A binder for this site on the phage head-tail adapter protein of [Ruminococcus] lactaris must reconcile two kinds of chemistry. The target's strands and loops place aliphatic and aromatic side chains among asparagines, aspartates and arginines, so covering the nonpolar surface risks stripping water from polar groups that then need new partners. Nothing here rests on measurement, since every structure and every effect on binding is predicted.

The target sequence is: MSINRDMKECRLIKEVFTRTTSGVQRRDRKVSGTIQAAIYKKNESKMYGSEVYLQATHTGVTRSRNIKAGDQLESDGVIYLIEDCNPDSRLTNLILKVIENG

The starting minibinder, of 79 residues, is: PSPAERRREAIAELFVLFGKLFRVFLALFPEITEGEIDREIEIFLRNLLTVNGIDPDAYEAFEGMKAFLRSEYEAFKAQ

In silico complex, binder last:
Amino acid sequence: MSINRDMKECRLIKEVFTRTTSGVQRRDRKVSGTIQAAIYKKNESKMYGSEVYLQATHTGVTRSRNIKAGDQLESDGVIYLIEDCNPDSRLTNLILKVIENG
Amino acid sequence: PSPAERRREAIAELFVLFGKLFRVFLALFPEITEGEIDREIEIFLRNLLTVNGIDPDAYEAFEGMKAFLRSEYEAFKAQ
């Protein structure tokens, strides 16, 4: 068995919550590790899907289950926001929006 | 383009995209047997439609897409 050649290593970026000495909650983003994902540019079909999914720029798949909506992926200098994911199958499906171009 | 042409194009674009994703799926799970593949296609398709915000029970091209993915499986096996 060979790994699909479209799978790329991506940096996984997660929110980290801390609390200041005054009790104010602070959100930071931190590289949590890497995952393997295949990411494809989405053709713009406006007839199917909700408005959120119609505005997504990419779709993808990963074997990782340590991800959720709100996490980010970085690959080749591009940062993607995970708008939604479905971890209920053998493979986690991803709906992604480019938020930074390298 | 007419509304009917836009609908056909939108359907075709989804077939292309889902085909690409399904080929990745097949490459990652070669242990799926011929006896399992129809059920695996159903699960894969329902999950993929759902994450794209498309209700699988209302998707007009569902059966056509299943047949398409089955043909992709047959092509994958022939490699």
């Amino acid at each position: 068995m060979s790994i699909n050649r479209d799978m790329k290593e991506c940096r996984l970026i997660k929110e980290v919550f801390t609390r200041t000495t005054s009790g104010v909650q602070r959100r930071d983003r931190k590289v949590s590790g890497t995952i393997q994902a295949a990411i494809y540019k989405k053709n713009e079909s406006k007839m199917y899907g909700s408005e959120v999914y119609l505005q997504a720029t990419h779709t993808g798949v990963t074997r990782s289950r340590n991800i959720k909506a709100g996490d980010q992926l970085e690959s080749d200098g591009v940062i993607y926001l995970i708008e939604d994911c479905n971890p209920d199958s053998r493979l986690t499906n991803l709906i992604l929006k480019v938020i930074e171009n390298g | 383009p007419s509304p009917a042409e836009r609908r056909r194009e939108a359907i075709a674009e989804l077939f292309v995209l889902f085909g690409k994703l399904f080929r990745v799926f097949l490459a990652l799970f070669p242990e799926i047997t011929e006896g399992e593949i129809d059920r695996e296609i159903e699960i894969f398709l329902r999950n993929l439609l759902t994450v794209n915000g498309i209700d699988p029970d209302a998707y007009e091209a569902f059966e056509g897409m299943k047949a398409f993915l089955r043909s992709e499986y047959e092509a994958f096996k022939a490699q």

The binder's first helix runs from target Met47 and Tyr48 across Tyr40 and Val61. The following loop meets target Arg90 and Leu91, and the second helix lies over Asn86, Asn93 and Ile95. Each trial mutates the binder and is judged against the parent sequence, meaning the best design so far, which is replaced only when a variant outranks it.

The first trial, p.Arg7Leu, alters a first-helix arginine that rests against target Met47. With this mutation, predicted binding weakens. The variant cannot be placed reliably on the target, so any advantage of a long, charged side chain here remains an inference.

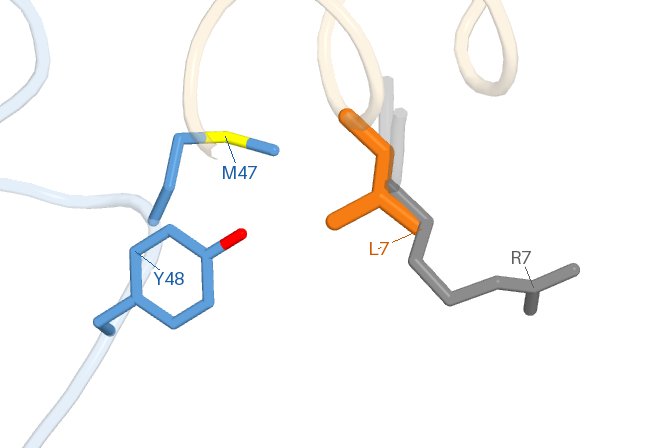
The p.Arg7Leu site near target Met47 and Tyr48, with the old side chain gray, the new one orange and target residues blue. The close-ups each come from a single predicted structure, whose polar contacts are dashed; the description keeps to bonds found in a majority of the models.

The next trial pairs p.Glu13Ala, at a helical contact with target Asn43, with p.Phe29Arg, at a loop contact with target Arg90 and Leu91. The variant's computed affinity appears lower than that of the parent sequence, and its pose is uncertain. An arginine near target Arg90 could be repelled, but neither mutation is isolated.

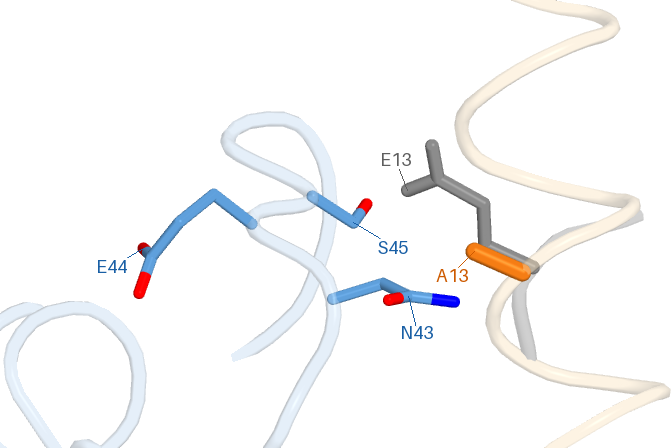
The p.Glu13Ala site, superposed on the earlier pose, with target Asn43, Glu44 and Ser45.

The p.Leu14His variant changes a first-helix leucine that has no consistent contact with the target. It is predicted to be the stronger binder and becomes the parent sequence. The histidine also lacks a regular partner in this model, so the contacts do not explain the gain.

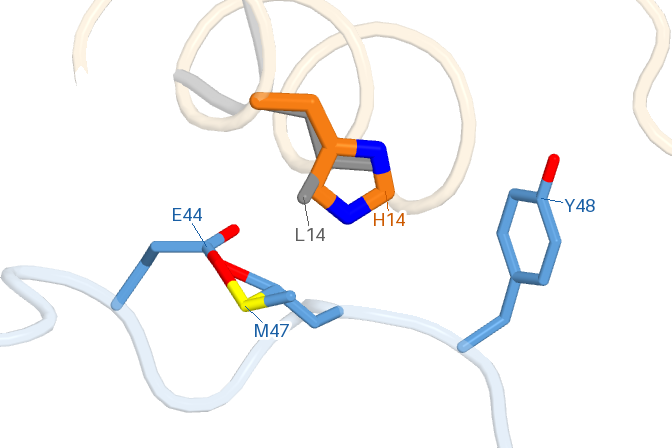
The p.Leu14His site with target Glu44, Met47 and Tyr48.

The mutation p.Val24Tyr enlarges a first-helix valine lying among target Met7, Ala38, Tyr40 and Val61. With tyrosine, modelled binding weakens sharply. No dependable pose emerges, plausibly because the ring overfills a nonpolar recess suited to valine.

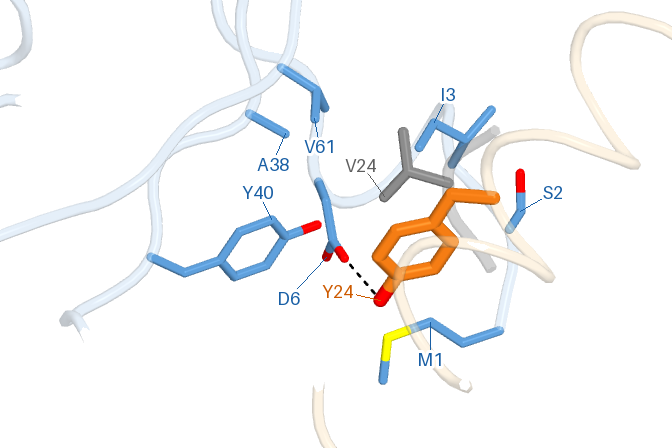
The p.Val24Tyr site with target residues including Ala38, Tyr40 and Val61.

In p.Glu9Pro, proline replaces a glutamate that forms a salt bridge with target Lys46. Predicted affinity is lower than for the parent sequence. Proline keeps no stable target contact, and binder Arg7 and Tyr59 both lose target Tyr48. Loss of the charge pair and distortion of the first helix may both contribute.

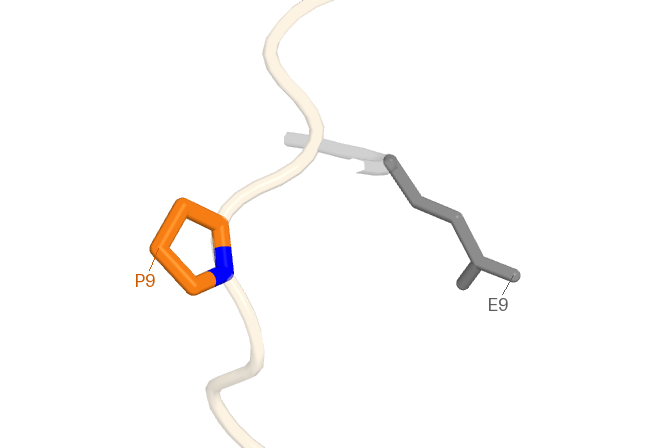
The p.Glu9Pro site, with the earlier binder superposed on the new pose.

The p.Leu21Ser variant is built by shortening a first-helix residue that covers target Tyr40, Gly60 and Val61. It is expected to be much the weaker binder. Its placement is unresolved, probably because a small hydroxyl side chain cannot fill this hydrophobic stretch of the interface.

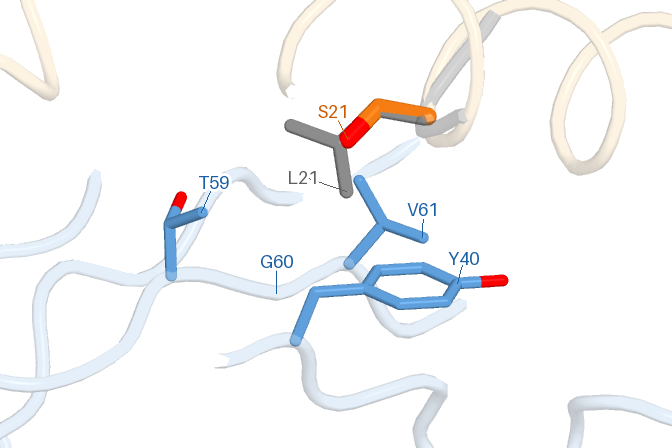
The p.Leu21Ser site, superposed on the earlier pose, with target Tyr40, Thr59, Gly60 and Val61.

On the second helix, p.Val51Gln replaces a valine seated against target Asp84, Cys85, Asn86, Asn93 and Ile95. With glutamine, predicted binding declines, and the docking becomes uncertain. Although several neighbours are polar, the space between them seems to suit a compact side chain.

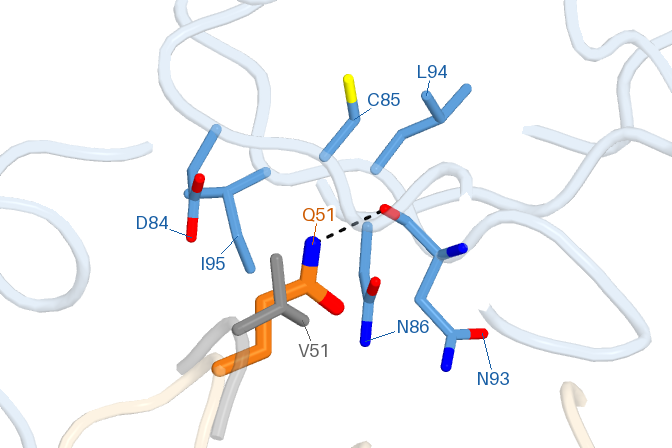
The p.Val51Gln site with target Asp84 to Asn86 and Asn93 to Ile95.

Another trial combines p.His14Asn, where histidine has no regular target partner, with p.Ile43Phe, at a second-helix contact with target Ser89. Computed affinity falls below that of the parent sequence. Binder Asn14 reaches target Met47, but the new phenylalanine only grazes Ser89, and binder Leu28 and Tyr59 lose target Leu91 and Tyr48, respectively. These losses suggest a shifted fit that cannot be assigned to either mutation.

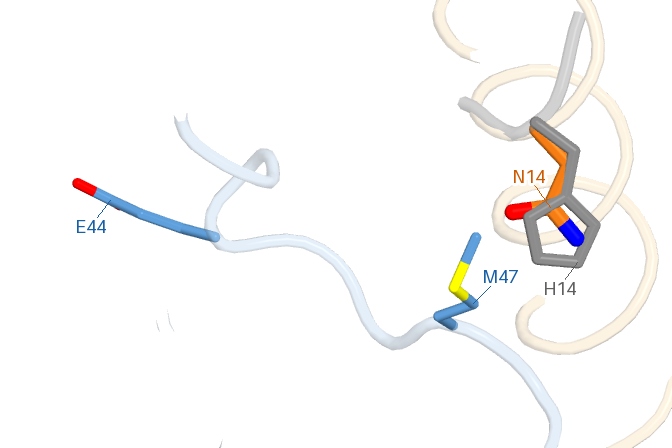
The p.His14Asn site with target Glu44 and Met47.

The p.Phe44His variant alters a second-helix ring in marginal contact with target Asp88. It is modelled as the weaker binder. Histidine finds no lasting target contact, although binder Asn52 gains a hydrogen bond to target Lys42. The contacts explain little, and phenylalanine may instead support the binder's own fold.

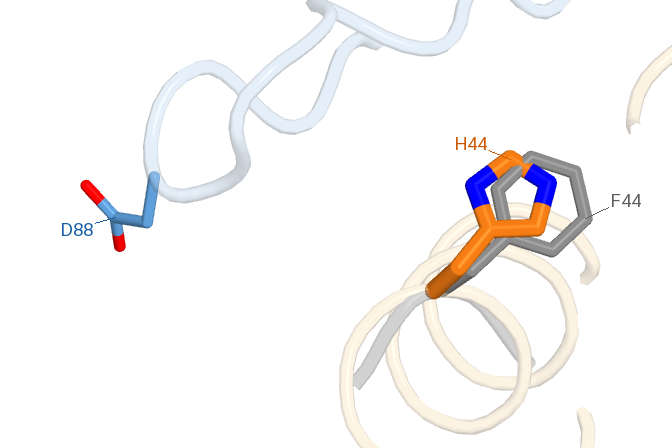
The p.Phe44His site with target Asp88.

The mutation p.Asn47Ser shortens a second-helix residue that touches target Asp88 and makes a backbone hydrogen bond with target Asn86. With serine, predicted binding improves greatly, and the mutation joins His14 in the parent sequence. Ser47 hydrogen-bonds to the backbone and side chain of target Asn86 and to Asn93, while binder Phe44 gains contact with target Ser89. The short hydroxyl side chain probably satisfies these polar groups while letting the helix sit close.

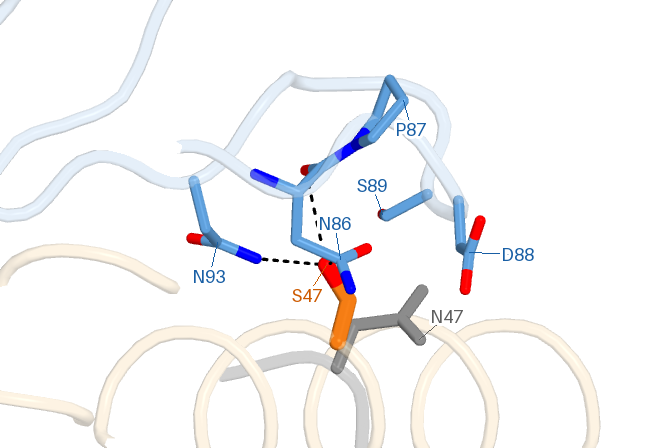
The p.Asn47Ser site with target Asn86 to Ser89 and Asn93.

Two loop residues change together in p.Phe29Pro and p.Ile54Arg. The phenylalanine lies against target Arg90 and Leu91, whereas the isoleucine merely brushes target Tyr48 and Gly49. The variant's predicted affinity appears far lower than that of the parent sequence, with no trustworthy pose. Losing the ring, constraining the loop or adding a charge could each be responsible.

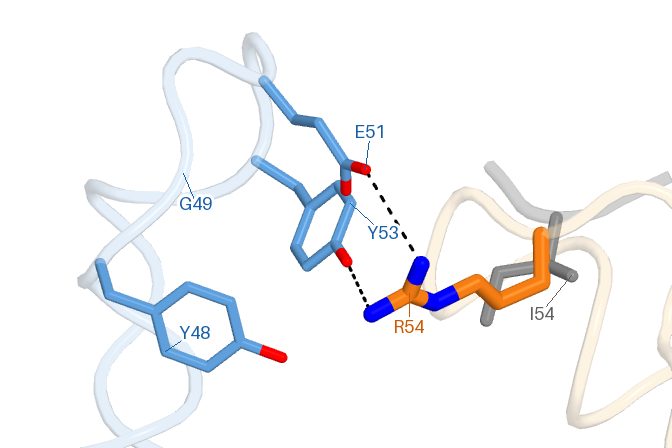
The p.Ile54Arg site with target Tyr48, Gly49, Glu51 and Tyr53.

A variant carrying p.His14Val and p.Ser47Tyr is built from the parent sequence, where the histidine now touches target Tyr48 and the serine bonds to target Asn86 and Asn93. It is predicted to be by far the weaker binder and has no well-defined placement. Tyrosine is unlikely to reproduce serine's close hydrogen bonds, though the valine may share the cost.

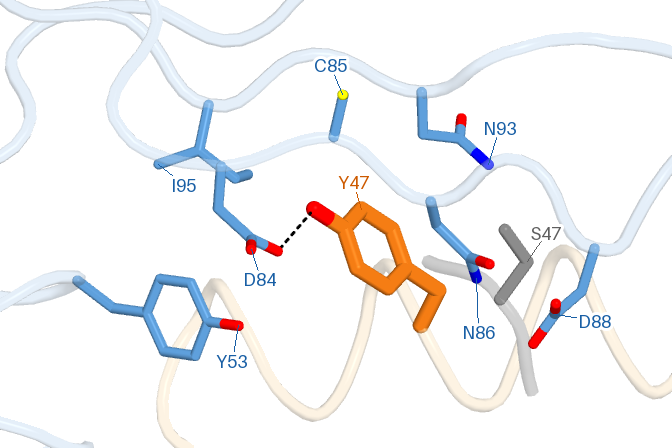
The p.Ser47Tyr site with target residues including Asn86, Asp88 and Asn93.

Near the start of the first helix, p.Arg6Met replaces an arginine lying against target Met47. With methionine, computed binding holds about steady, and the parent sequence keeps arginine. The same contact persists, suggesting that it depends on the side chain's nonpolar length more than on charge.

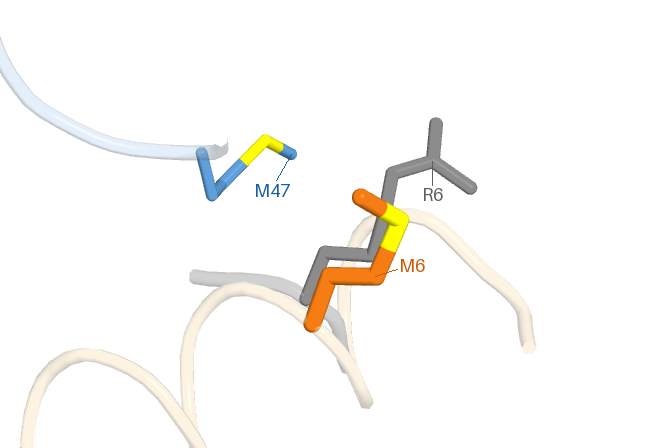
The p.Arg6Met site with target Met47.

The mutation p.Val24Asn puts an amide where valine now contacts target Asn4, Ala38, Tyr40 and Val61. Relative to the parent sequence, modelled affinity is much lower. Asparagine only skims target Asp6, Met7, Ala38, Tyr40 and Val61. Binder Leu17 gains target Tyr40, while binder Phe44 loses target Ser89. Together with the tyrosine result, this implies that the recess favors a residue both small and nonpolar.

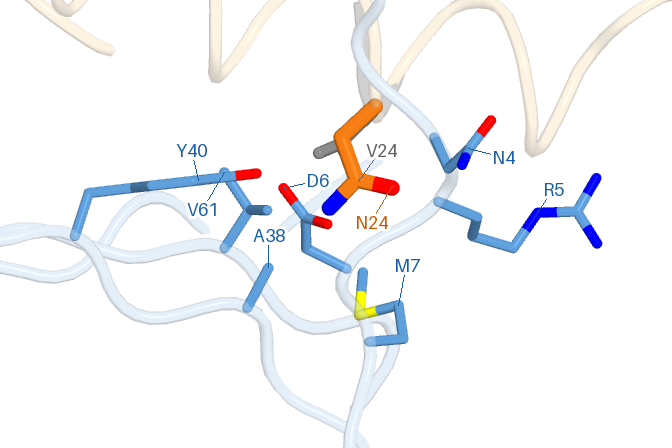
The p.Val24Asn site with target Asn4 to Met7, Ala38, Tyr40 and Val61.

The p.Val51Met variant lengthens the side chain held among target Asp84, Cys85, Asn86, Asn93 and Ile95. It is predicted to be a much weaker binder. Methionine keeps those neighbours and adds target Leu94, but binder Ser47 loses its bond to the backbone of target Asn86. As with glutamine, extra length may hold the helix away from the strands.

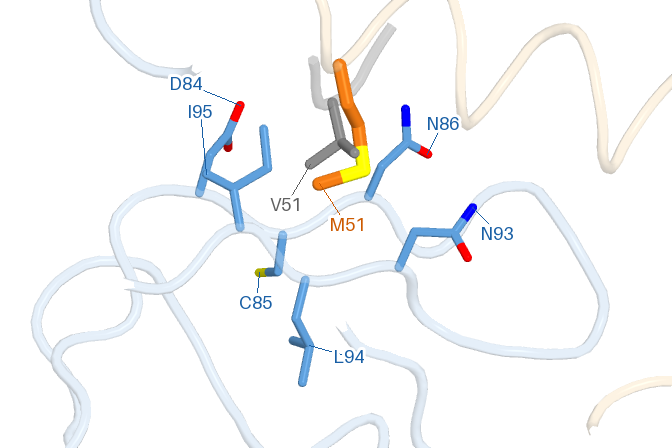
The p.Val51Met site with target Asp84 to Asn86 and Asn93 to Ile95.

In p.Phe29Asp, a carboxylate replaces the loop ring that meets target Arg90 and Leu91. With aspartate, predicted binding weakens, and of those two contacts only Arg90 remains. A salt bridge to that arginine passes from binder Glu31 to Glu36, binder Asn52 bonds to target Lys42, and binder Phe44 leaves target Ser89. The new polar contacts apparently fail to repay the lost nonpolar cover.

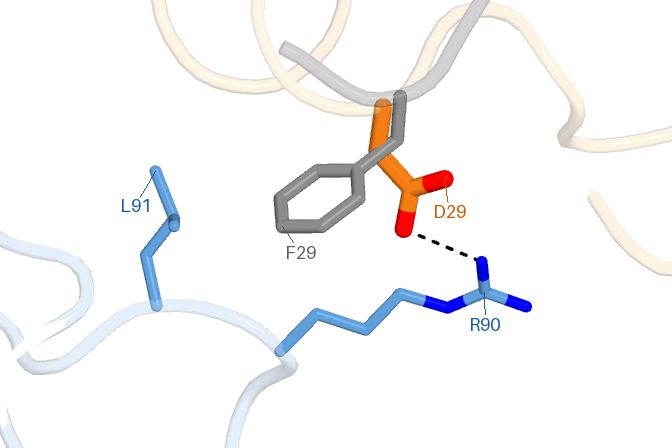
The p.Phe29Asp site with target Arg90 and Leu91.

The same p.Phe29Asp mutation is next combined with p.Asn52Thr, at a second-helix contact with target Ile95. Expected affinity is far below that of the parent sequence. Asp29 now forms a salt bridge with target Arg90, while Thr52 makes backbone hydrogen bonds with target Ser50 and touches Tyr53. However, binder Glu31, Phe44 and Val51 lose their respective interactions with target Arg90, Ser89 and Asn93. Since aspartate alone costs less, threonine seems to add a penalty here, perhaps by displacing the helix.

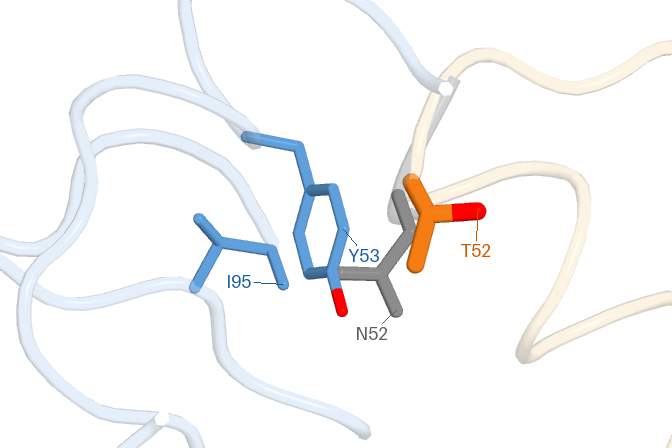
The p.Asn52Thr site with target Tyr53 and Ile95.

A variant with p.Phe25Leu and p.Leu48Val trims a first-helix ring touching target Arg90 and Leu91 and a second-helix leucine touching target Asn93. It is predicted to be the stronger binder and becomes the parent sequence. Leu25 keeps only target Leu91 and Val48 retains Asn93, while binder His14 and Phe44 lose target Tyr48 and Ser89, respectively. Smaller side chains may seat the helices more comfortably, but the contacts do not establish this, and neither mutation can be credited alone.

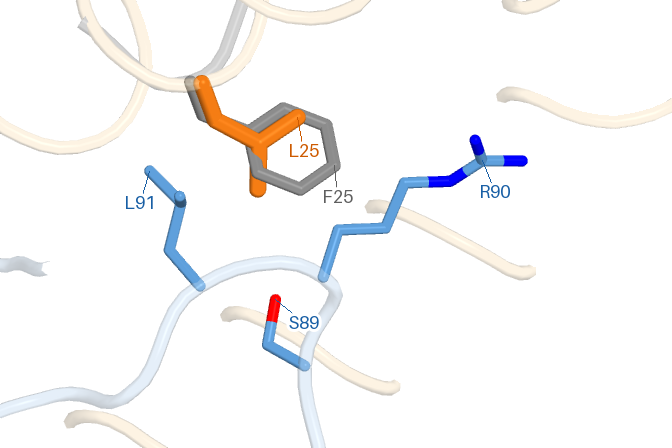
The p.Phe25Leu site with target Ser89, Arg90 and Leu91.

The best design overall therefore carries p.Leu14His, p.Phe25Leu, p.Asn47Ser and p.Leu48Val. Its interface is modelled with confidence, and its predicted binding ranks far above that of the starting design.

Its sequence is: PSPAERRREAIAEHFVLFGKLFRVLLALFPEITEGEIDREIEIFLRSVLTVNGIDPDAYEAFEGMKAFLRSEYEAFKAQ

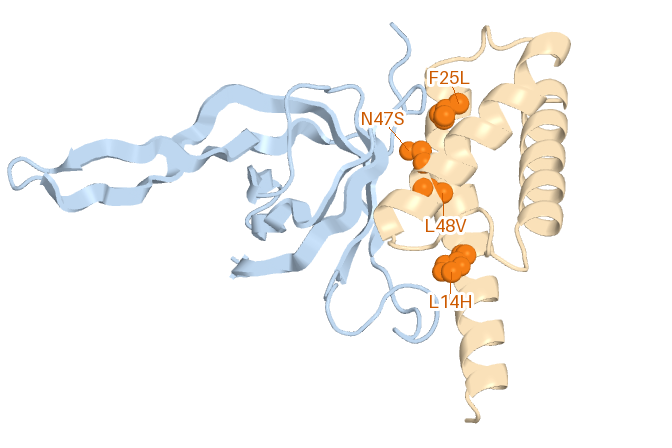
The whole final complex, with the target pale blue, the binder pale orange and side chains that differ from the start as orange spheres.

For this target, the predictions favor closely fitted nonpolar side chains alongside a short hydrogen-bonding one. On the binder's first helix, Leu21 and the compact Val24 cover the surface around target Tyr40 and Val61. On the second, Ser47 supplies a hydroxyl to target Asn86 and Asn93, with a small, branched Val51 nearby. Binder Phe29 gives nonpolar cover to target Arg90 and Leu91, and binder Glu40, though never varied, pairs with that arginine. Histidine is preferred to leucine at binder position 14, Leu25 and Val48 are favored as a pair, and position 6 accepts arginine or methionine. The predictions disfavor a small polar residue at 21, bulk or polarity at 24, longer side chains at 51, aspartate at 29, leucine at 7, proline at 9 and histidine at 44. Added contacts bring no predicted benefit in the variants that disturb the fit of binder Ser47 or Val51.